The target is 2-C-methyl-D-erythritol 2,4-cyclodiphosphate synthase from Spirochaetota.

Target sequence: MYTGLGYDIHKLVRNRKFILGNIEIPYSKGFLAHSDGDVLIHALIDALLGAGGFGDIGSYFPDNDPAYKGIDSSLLLQKTMTMLTNEKYQLINIDATIICQKPKIGTYKDIIKEKLSQLTGLPKERISIKGKTKECMDSAGKGKAVEVFCAVLIKRGE

Starting minibinder sequence: GWKEELKRKLYEEHYETSMRIFNAFMAIVDVLDKALKENEGGDPEKDKILREAIDLTDETSNKTVEIGFDALEEIIKKIQ

All structures and effects on binding are computer predictions, not measurements.

Problem: What do the edits Phe22→Gln, in the binder's first helix, and Glu73→Ala, in its second, do to binding?

Solution: They bring a predicted loss. Like Phe22, Gln22 rests against the target's Pro26 and Tyr27, and it adds a hydrogen bond to the Tyr27 backbone. Ala73 gives up a faint contact with target Thr107. The new bond may not repay the missing aromatic surface. The starting binder remains the parent sequence, the best so far, which changes only when a design improves on it.

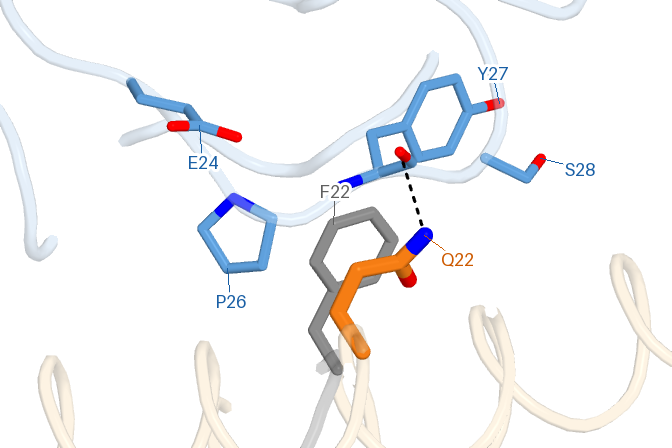
Phe22→Gln near target Pro26 and Tyr27, with the old side chain gray, the new one orange and target residues blue. These views use one predicted model apiece and draw its polar contacts as dashes; the text follows the consensus of the predictions, so the two can differ.

Problem: How does a design with Arg8→Tyr and Tyr11→Val in the first helix compare?

Solution: Predicted binding is essentially unchanged. Arg8 only grazes target Asp110, and Tyr8 finds no steady partner. Val11 exchanges the tyrosine's contact with target Thr107 for one with Ile111, perhaps an even trade.

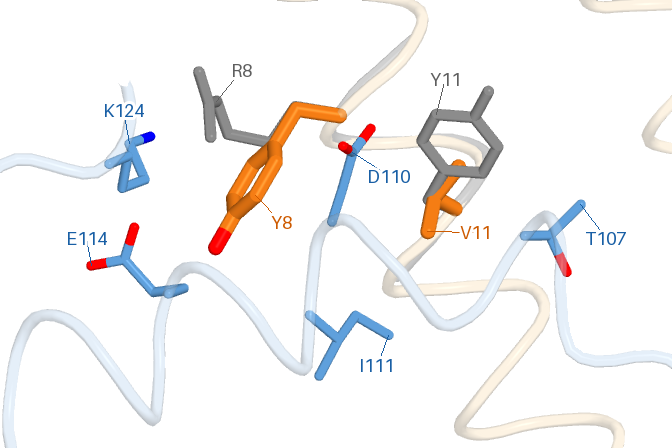
Tyr11→Val and Arg8→Tyr with target Thr107, Asp110 and Ile111.

Problem: What follows from Glu12→Arg in the first helix and Asp58→Leu in the second?

Solution: The result is a predicted gain, and both edits enter the parent sequence. Glu12 has no steady partner, whereas Arg12 forms a salt bridge with target Glu114. Leu58 replaces the aspartate's salt bridge to target Arg14 with packing against that residue, and keeps contact with Ser28. Arginine's long side chain offers nonpolar surface that may suit leucine, but either edit could be responsible.

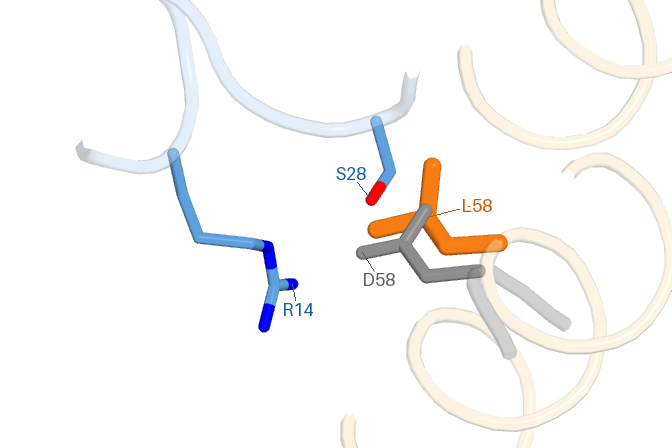
Asp58→Leu beside target Arg14 and Ser28.

Problem: What happens with Arg12→Phe and, in the second helix, Phe69→Tyr?

Solution: The prediction hardly moves. Phe12 loses the salt bridge to target Glu114 and just brushes Ile111. Tyr69 still lies along target Lys104 to Thr107, losing Tyr108 but hydrogen bonding to the Gly106 backbone. The effects may cancel, or each may be small.

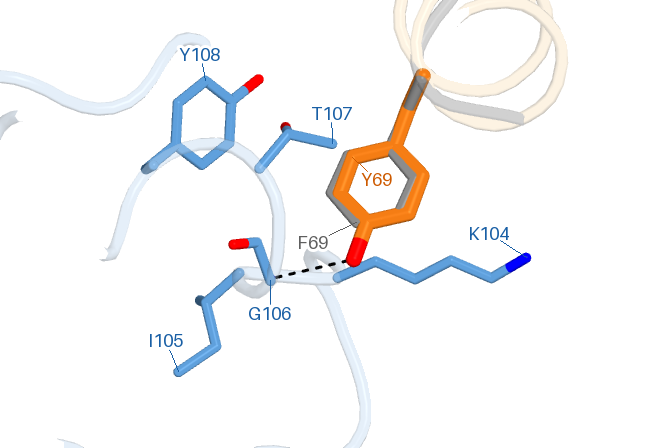
Phe69→Tyr along target Lys104 to Tyr108.

Problem: How does the binder respond to Arg8→His and Tyr15→Arg in the first helix?

Solution: A loss is predicted. Position 8 stays peripheral. Tyr15 sits against target Ile23, Glu24, Tyr108 and Ile111 and hydrogen bonds to the Glu24 backbone. Arg15 bonds to the target's Thr107 backbone instead, leaving Ile23 and Glu24. A flexible, charged side chain probably fills this largely nonpolar patch less well than a ring.

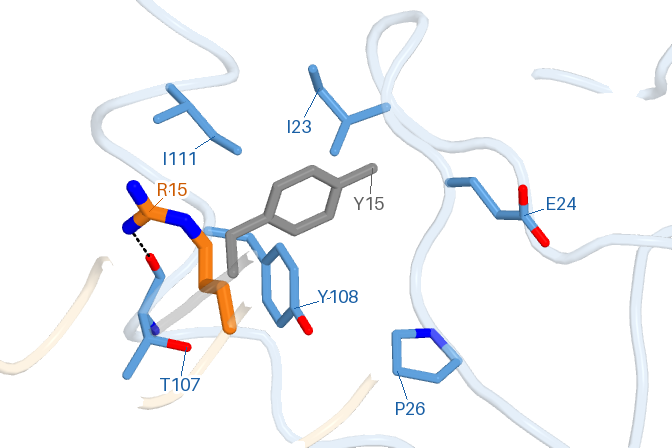
Tyr15→Arg among target Ile23, Glu24, Thr107, Tyr108 and Ile111.

Problem: What comes of pairing Arg8→Tyr with Leu72→Arg, late in the second helix?

Solution: This design shows a large predicted loss. Tyr8 skims the same target residues as Arg8, while Arg72 gives up the leucine's packing on target Thr107. Since Tyr8 also appears in an earlier neutral design, position 72 is the likelier cause.

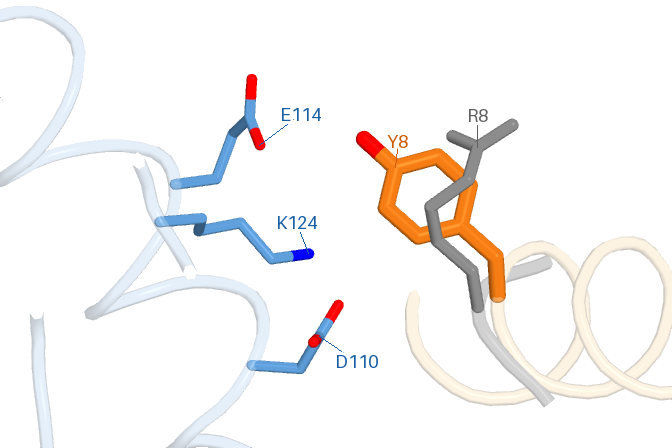
Arg8→Tyr near target Asp110, Glu114 and Lys124.

Problem: What is the effect of Phe22→Ile with Leu58→Val?

Solution: The predicted loss is large. In the parent sequence, Phe22 covers target Pro26 and Tyr27, and Leu58 meets target Arg14 and Ser28. The edited binder cannot be placed reliably on the target, so there are no new contacts to interpret. Both replacements are smaller and beta-branched, which could cost reach and helix stability.

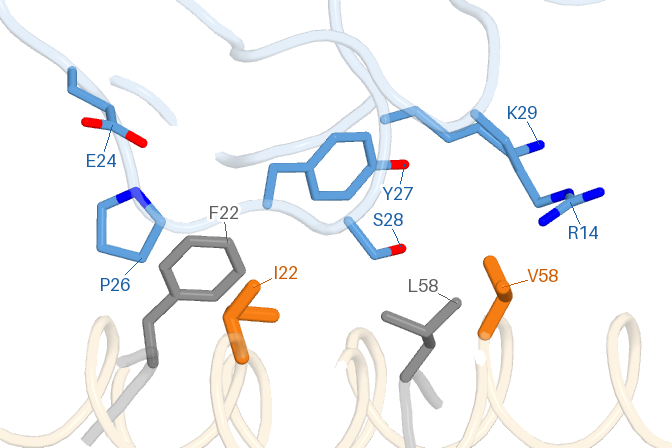
Phe22→Ile and Leu58→Val with target Arg14, Pro26, Tyr27 and Ser28.

Problem: How do Arg8→Gln and Tyr15→Phe fare?

Solution: Together they give a predicted loss. Gln8 remains at the fringe. Phe15 keeps the ring's contacts with target Ile23, Tyr108 and Ile111, but loses Glu24 and has no hydroxyl to bond to its backbone. This suggests that the tyrosine's polar tip matters as well as its ring.

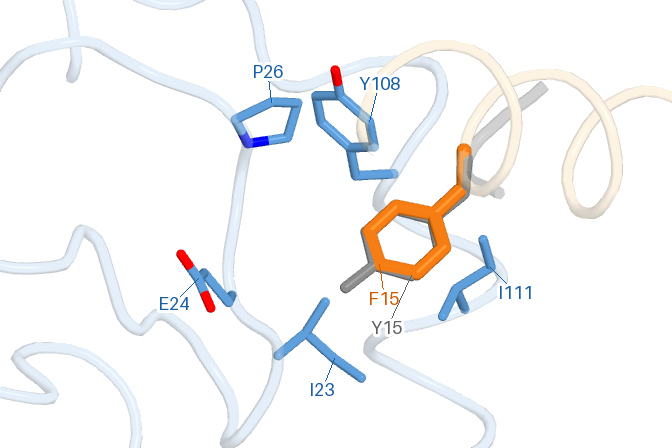
Tyr15→Phe among target Ile23, Glu24, Tyr108 and Ile111.

Problem: What do the neighboring edits Tyr11→Ser and Arg12→Asn do?

Solution: The design suffers a predicted loss. Tyr11's packing on target Thr107 and Asp110 and Arg12's salt bridge to target Glu114 give way to glancing contacts. The shorter side chains seem unable to span the gap.

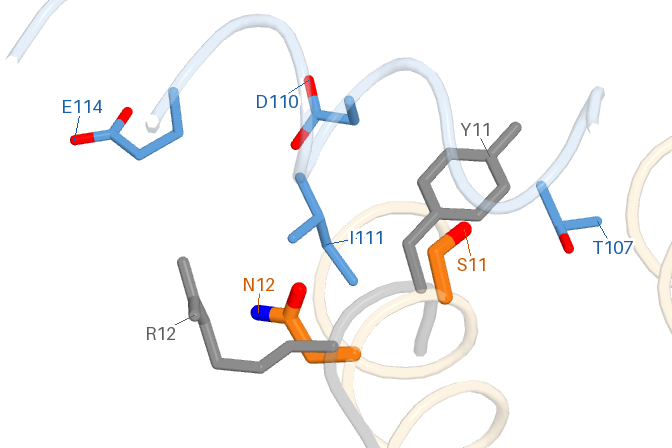
Tyr11→Ser and Arg12→Asn opposite target Thr107, Asp110, Ile111 and Glu114.

Problem: What happens when the second helix takes Asn62→Asp and Phe69→Asp?

Solution: A gain is predicted, and the parent sequence takes up both edits. Asp62 retains the asparagine's contact with target Tyr27 and its hydrogen bonds to the Ser28 backbone and side chain, and now also packs against Ser28. Asp69 drops the ring's contacts with target Lys104 to Gly106 but hydrogen bonds to Thr107 and Tyr108. Carboxylates are good acceptors and may suit the donors at both sites, though the contributions cannot be separated.

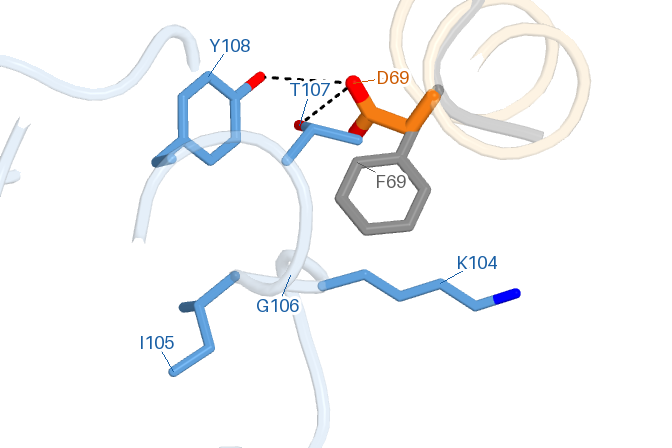
Phe69→Asp beside target Lys104 to Tyr108.

Problem: How does a design carrying Arg12→Lys and Asp62→Ile compare?

Solution: It incurs a large predicted loss. In this parent sequence Arg12 merely grazes target Ile111, as does Lys12. Ile62 still touches target Tyr27, but its side chain cannot hydrogen bond to Ser28, the more plausible cause. Binder Glu66 also loses its salt bridge to target Lys104.

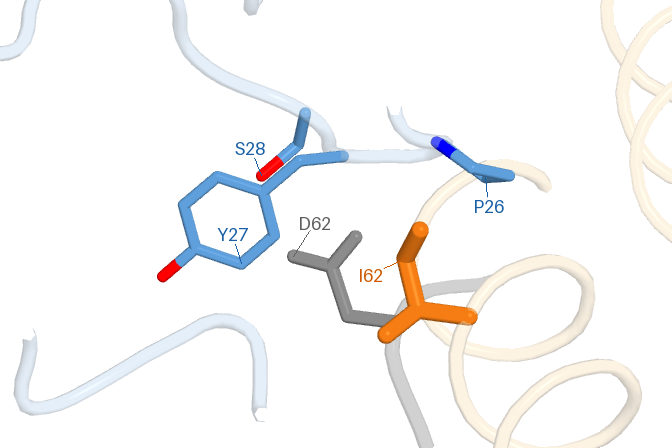
Asp62→Ile with target Pro26, Tyr27 and Ser28.

Problem: What results from Ser18→Lys in the first helix and Val65→Leu in the second?

Solution: The outcome is a predicted loss. Ser18 scarcely reaches the target, whereas Lys18 hydrogen bonds to its Tyr108. Leu65 meets target Pro26 as valine does. Meanwhile binder Asp69 loses its own bond to Tyr108, so the new contact may displace a more useful one.

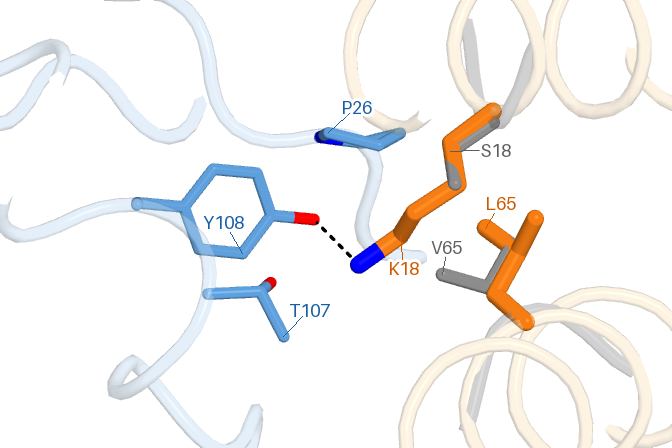
Ser18→Lys and Val65→Leu near target Pro26, Thr107 and Tyr108.

Problem: What if His14→Thr, in the first helix, accompanies Asp62→Ile?

Solution: A large loss is predicted. Thr14 lacks the histidine's contact with target Thr107. Ile62 again forfeits the hydrogen bonds to target Ser28, and binder Glu66 again parts from target Lys104. The same pattern with a different companion edit points toward position 62.

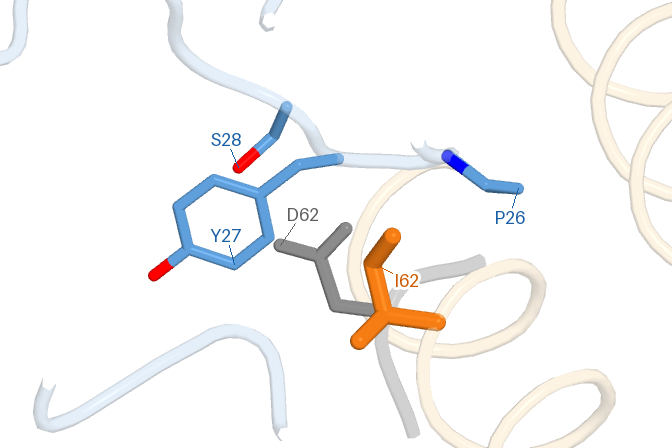
Asp62→Ile facing target Pro26, Tyr27 and Ser28.

Problem: How do Asp55→His and Asp62→Ser in the second helix affect binding?

Solution: They produce a large predicted loss. Asp55 forms a salt bridge with target Arg14, which His55 hardly contacts. Ser62 is polar, yet only brushes target Tyr27 and Ser28. Reach and charge may both matter here.

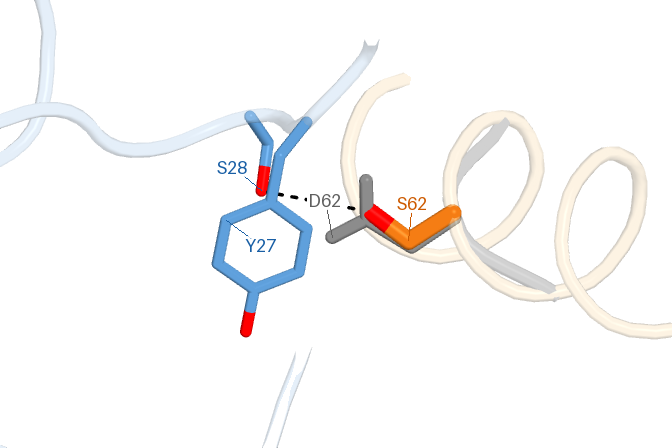
Asp62→Ser beside target Tyr27 and Ser28.

Problem: What follows from Leu58→Ser with Val65→Trp?

Solution: The prediction is a large loss. Ser58 retains little of the leucine's packing on target Arg14 and Ser28. Trp65 extends from target Pro26 onto Tyr27, but binder Glu66 loses its salt bridge to target Lys104. The bulky ring may disturb the fit while serine leaves a gap.

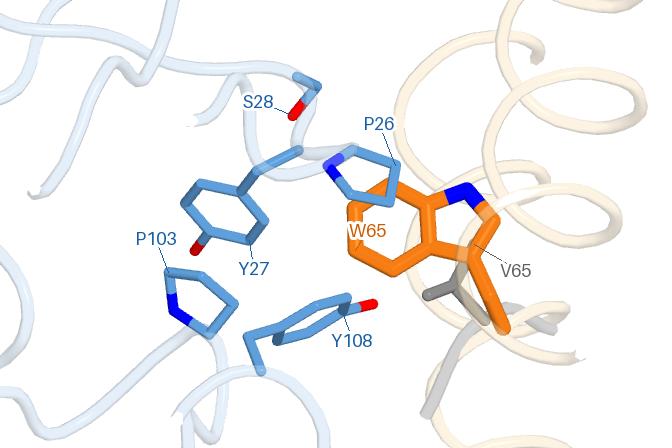
Val65→Trp near target Pro26, Tyr27, Pro103 and Tyr108.

Problem: How does the binder fare with Asp62→Lys and Glu73→Pro?

Solution: It takes a large predicted loss. Lys62 reverses the charge and holds neither Tyr27 nor Ser28 of the target, and binder Glu66 separates from target Lys104. Pro73 keeps the glutamate's contact with target Thr107, although proline could also distort the helix.

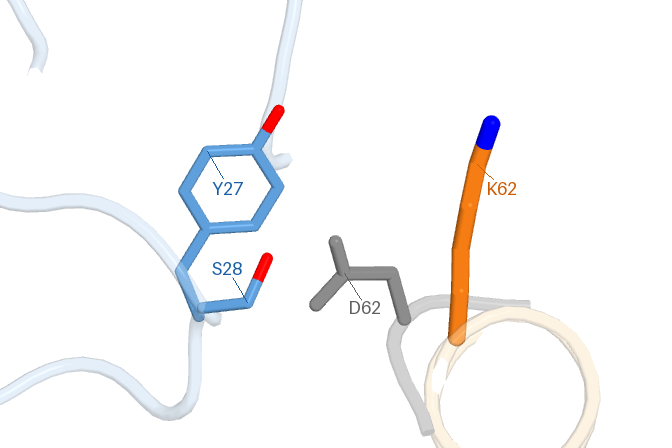
Asp62→Lys with target Tyr27 and Ser28.

Problem: What is the effect of combining Tyr15→Arg and Val65→Ala?

Solution: A large predicted loss results. Arg15 touches target Ile23 and Tyr108 but loses Ile111 and the bond to the Glu24 backbone. Ala65 appears too short to reach target Pro26 as valine does. Both edits thin the packing, and both may contribute.

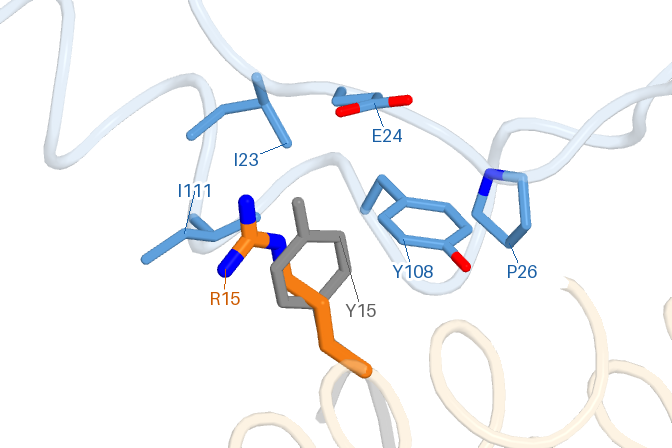
Tyr15→Arg among target Ile23, Glu24, Tyr108 and Ile111.

Problem: What happens with Phe22→Ser and, in the second helix, Asp70→Asn?

Solution: This pair leads to a large predicted loss. Ser22 keeps contact with target Pro26 but not Tyr27. Neutral Asn70 makes a hydrogen bond to target Lys104 where aspartate makes a salt bridge. Reduced packing, reduced charge attraction or both could explain it.

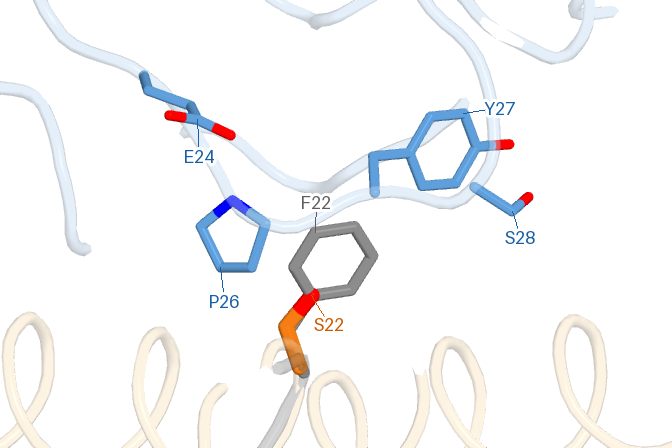
Phe22→Ser beside target Pro26 and Tyr27.

Problem: What do Leu58→Lys and Glu66→Ile in the second helix do?

Solution: They yield a predicted loss. Lys58 keeps contact with target Ser28 and hydrogen bonds to Asn15, but leaves the like-charged Arg14. Ile66 cannot make the glutamate's salt bridges to target Lys102 and Lys104. Both edits probably match this positively charged surface less well.

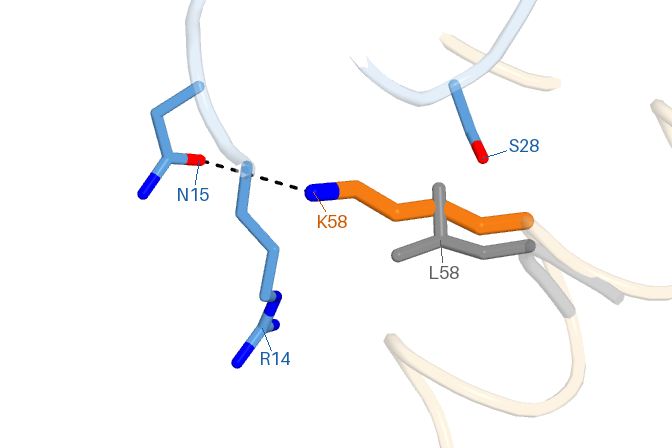
Leu58→Lys near target Arg14, Asn15 and Ser28.

The best design overall carries Glu12→Arg, Asp58→Leu, Asn62→Asp and Phe69→Asp. It shows a large predicted gain over the starting binder, and its interface is modelled with confidence.

Final sequence: GWKEELKRKLYREHYETSMRIFNAFMAIVDVLDKALKENEGGDPEKDKILREAIDLTLETSDKTVEIGDDALEEIIKKIQ

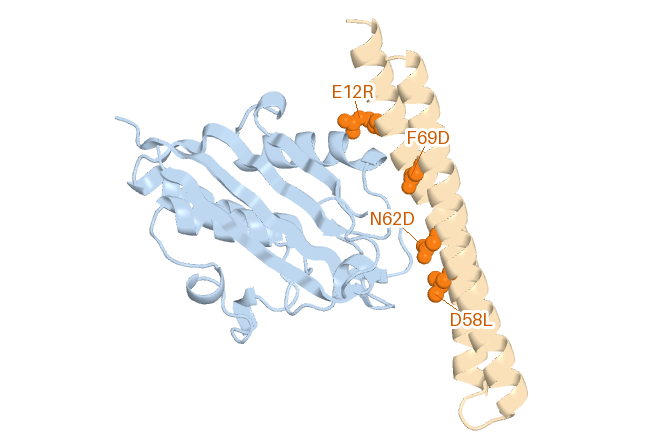
The whole final complex, with the target pale blue, the binder pale orange and side chains that differ from the start as orange spheres.

Because the edits come in pairs, what this target wants at any one position is an inference. On the binder's first helix, the predictions favor aromatic packing: Tyr15, with its ring against target Ile23, Tyr108 and Ile111 and its hydroxyl on the Glu24 backbone, and Phe22 over target Pro26 and Tyr27. Binder Tyr11, His14 and Met19 extend this surface. Position 8 is peripheral, and Arg12's salt bridge does not persist in the final model.

On the second helix, they favor short hydrogen-bond acceptors, above all Asp62 at target Ser28, along with Asp69 at target Thr107 and Tyr108. They also favor acids opposite positive charges: Asp55 for target Arg14, Glu66 for target Lys102 and Lys104, and Asp70 for target Lys104. Among these, moderately sized nonpolar side chains suit the binder, with Leu58, Val65 and Leu72 against target Arg14, Pro26 and Thr107, respectively.

The predictions argue against isoleucine, serine or lysine at binder position 62, against replacing Tyr15 or Phe22, against resizing Val65, and against positive charges at 18, 58 or 72. An added contact is no assurance of a predicted gain when established ones are lost with it.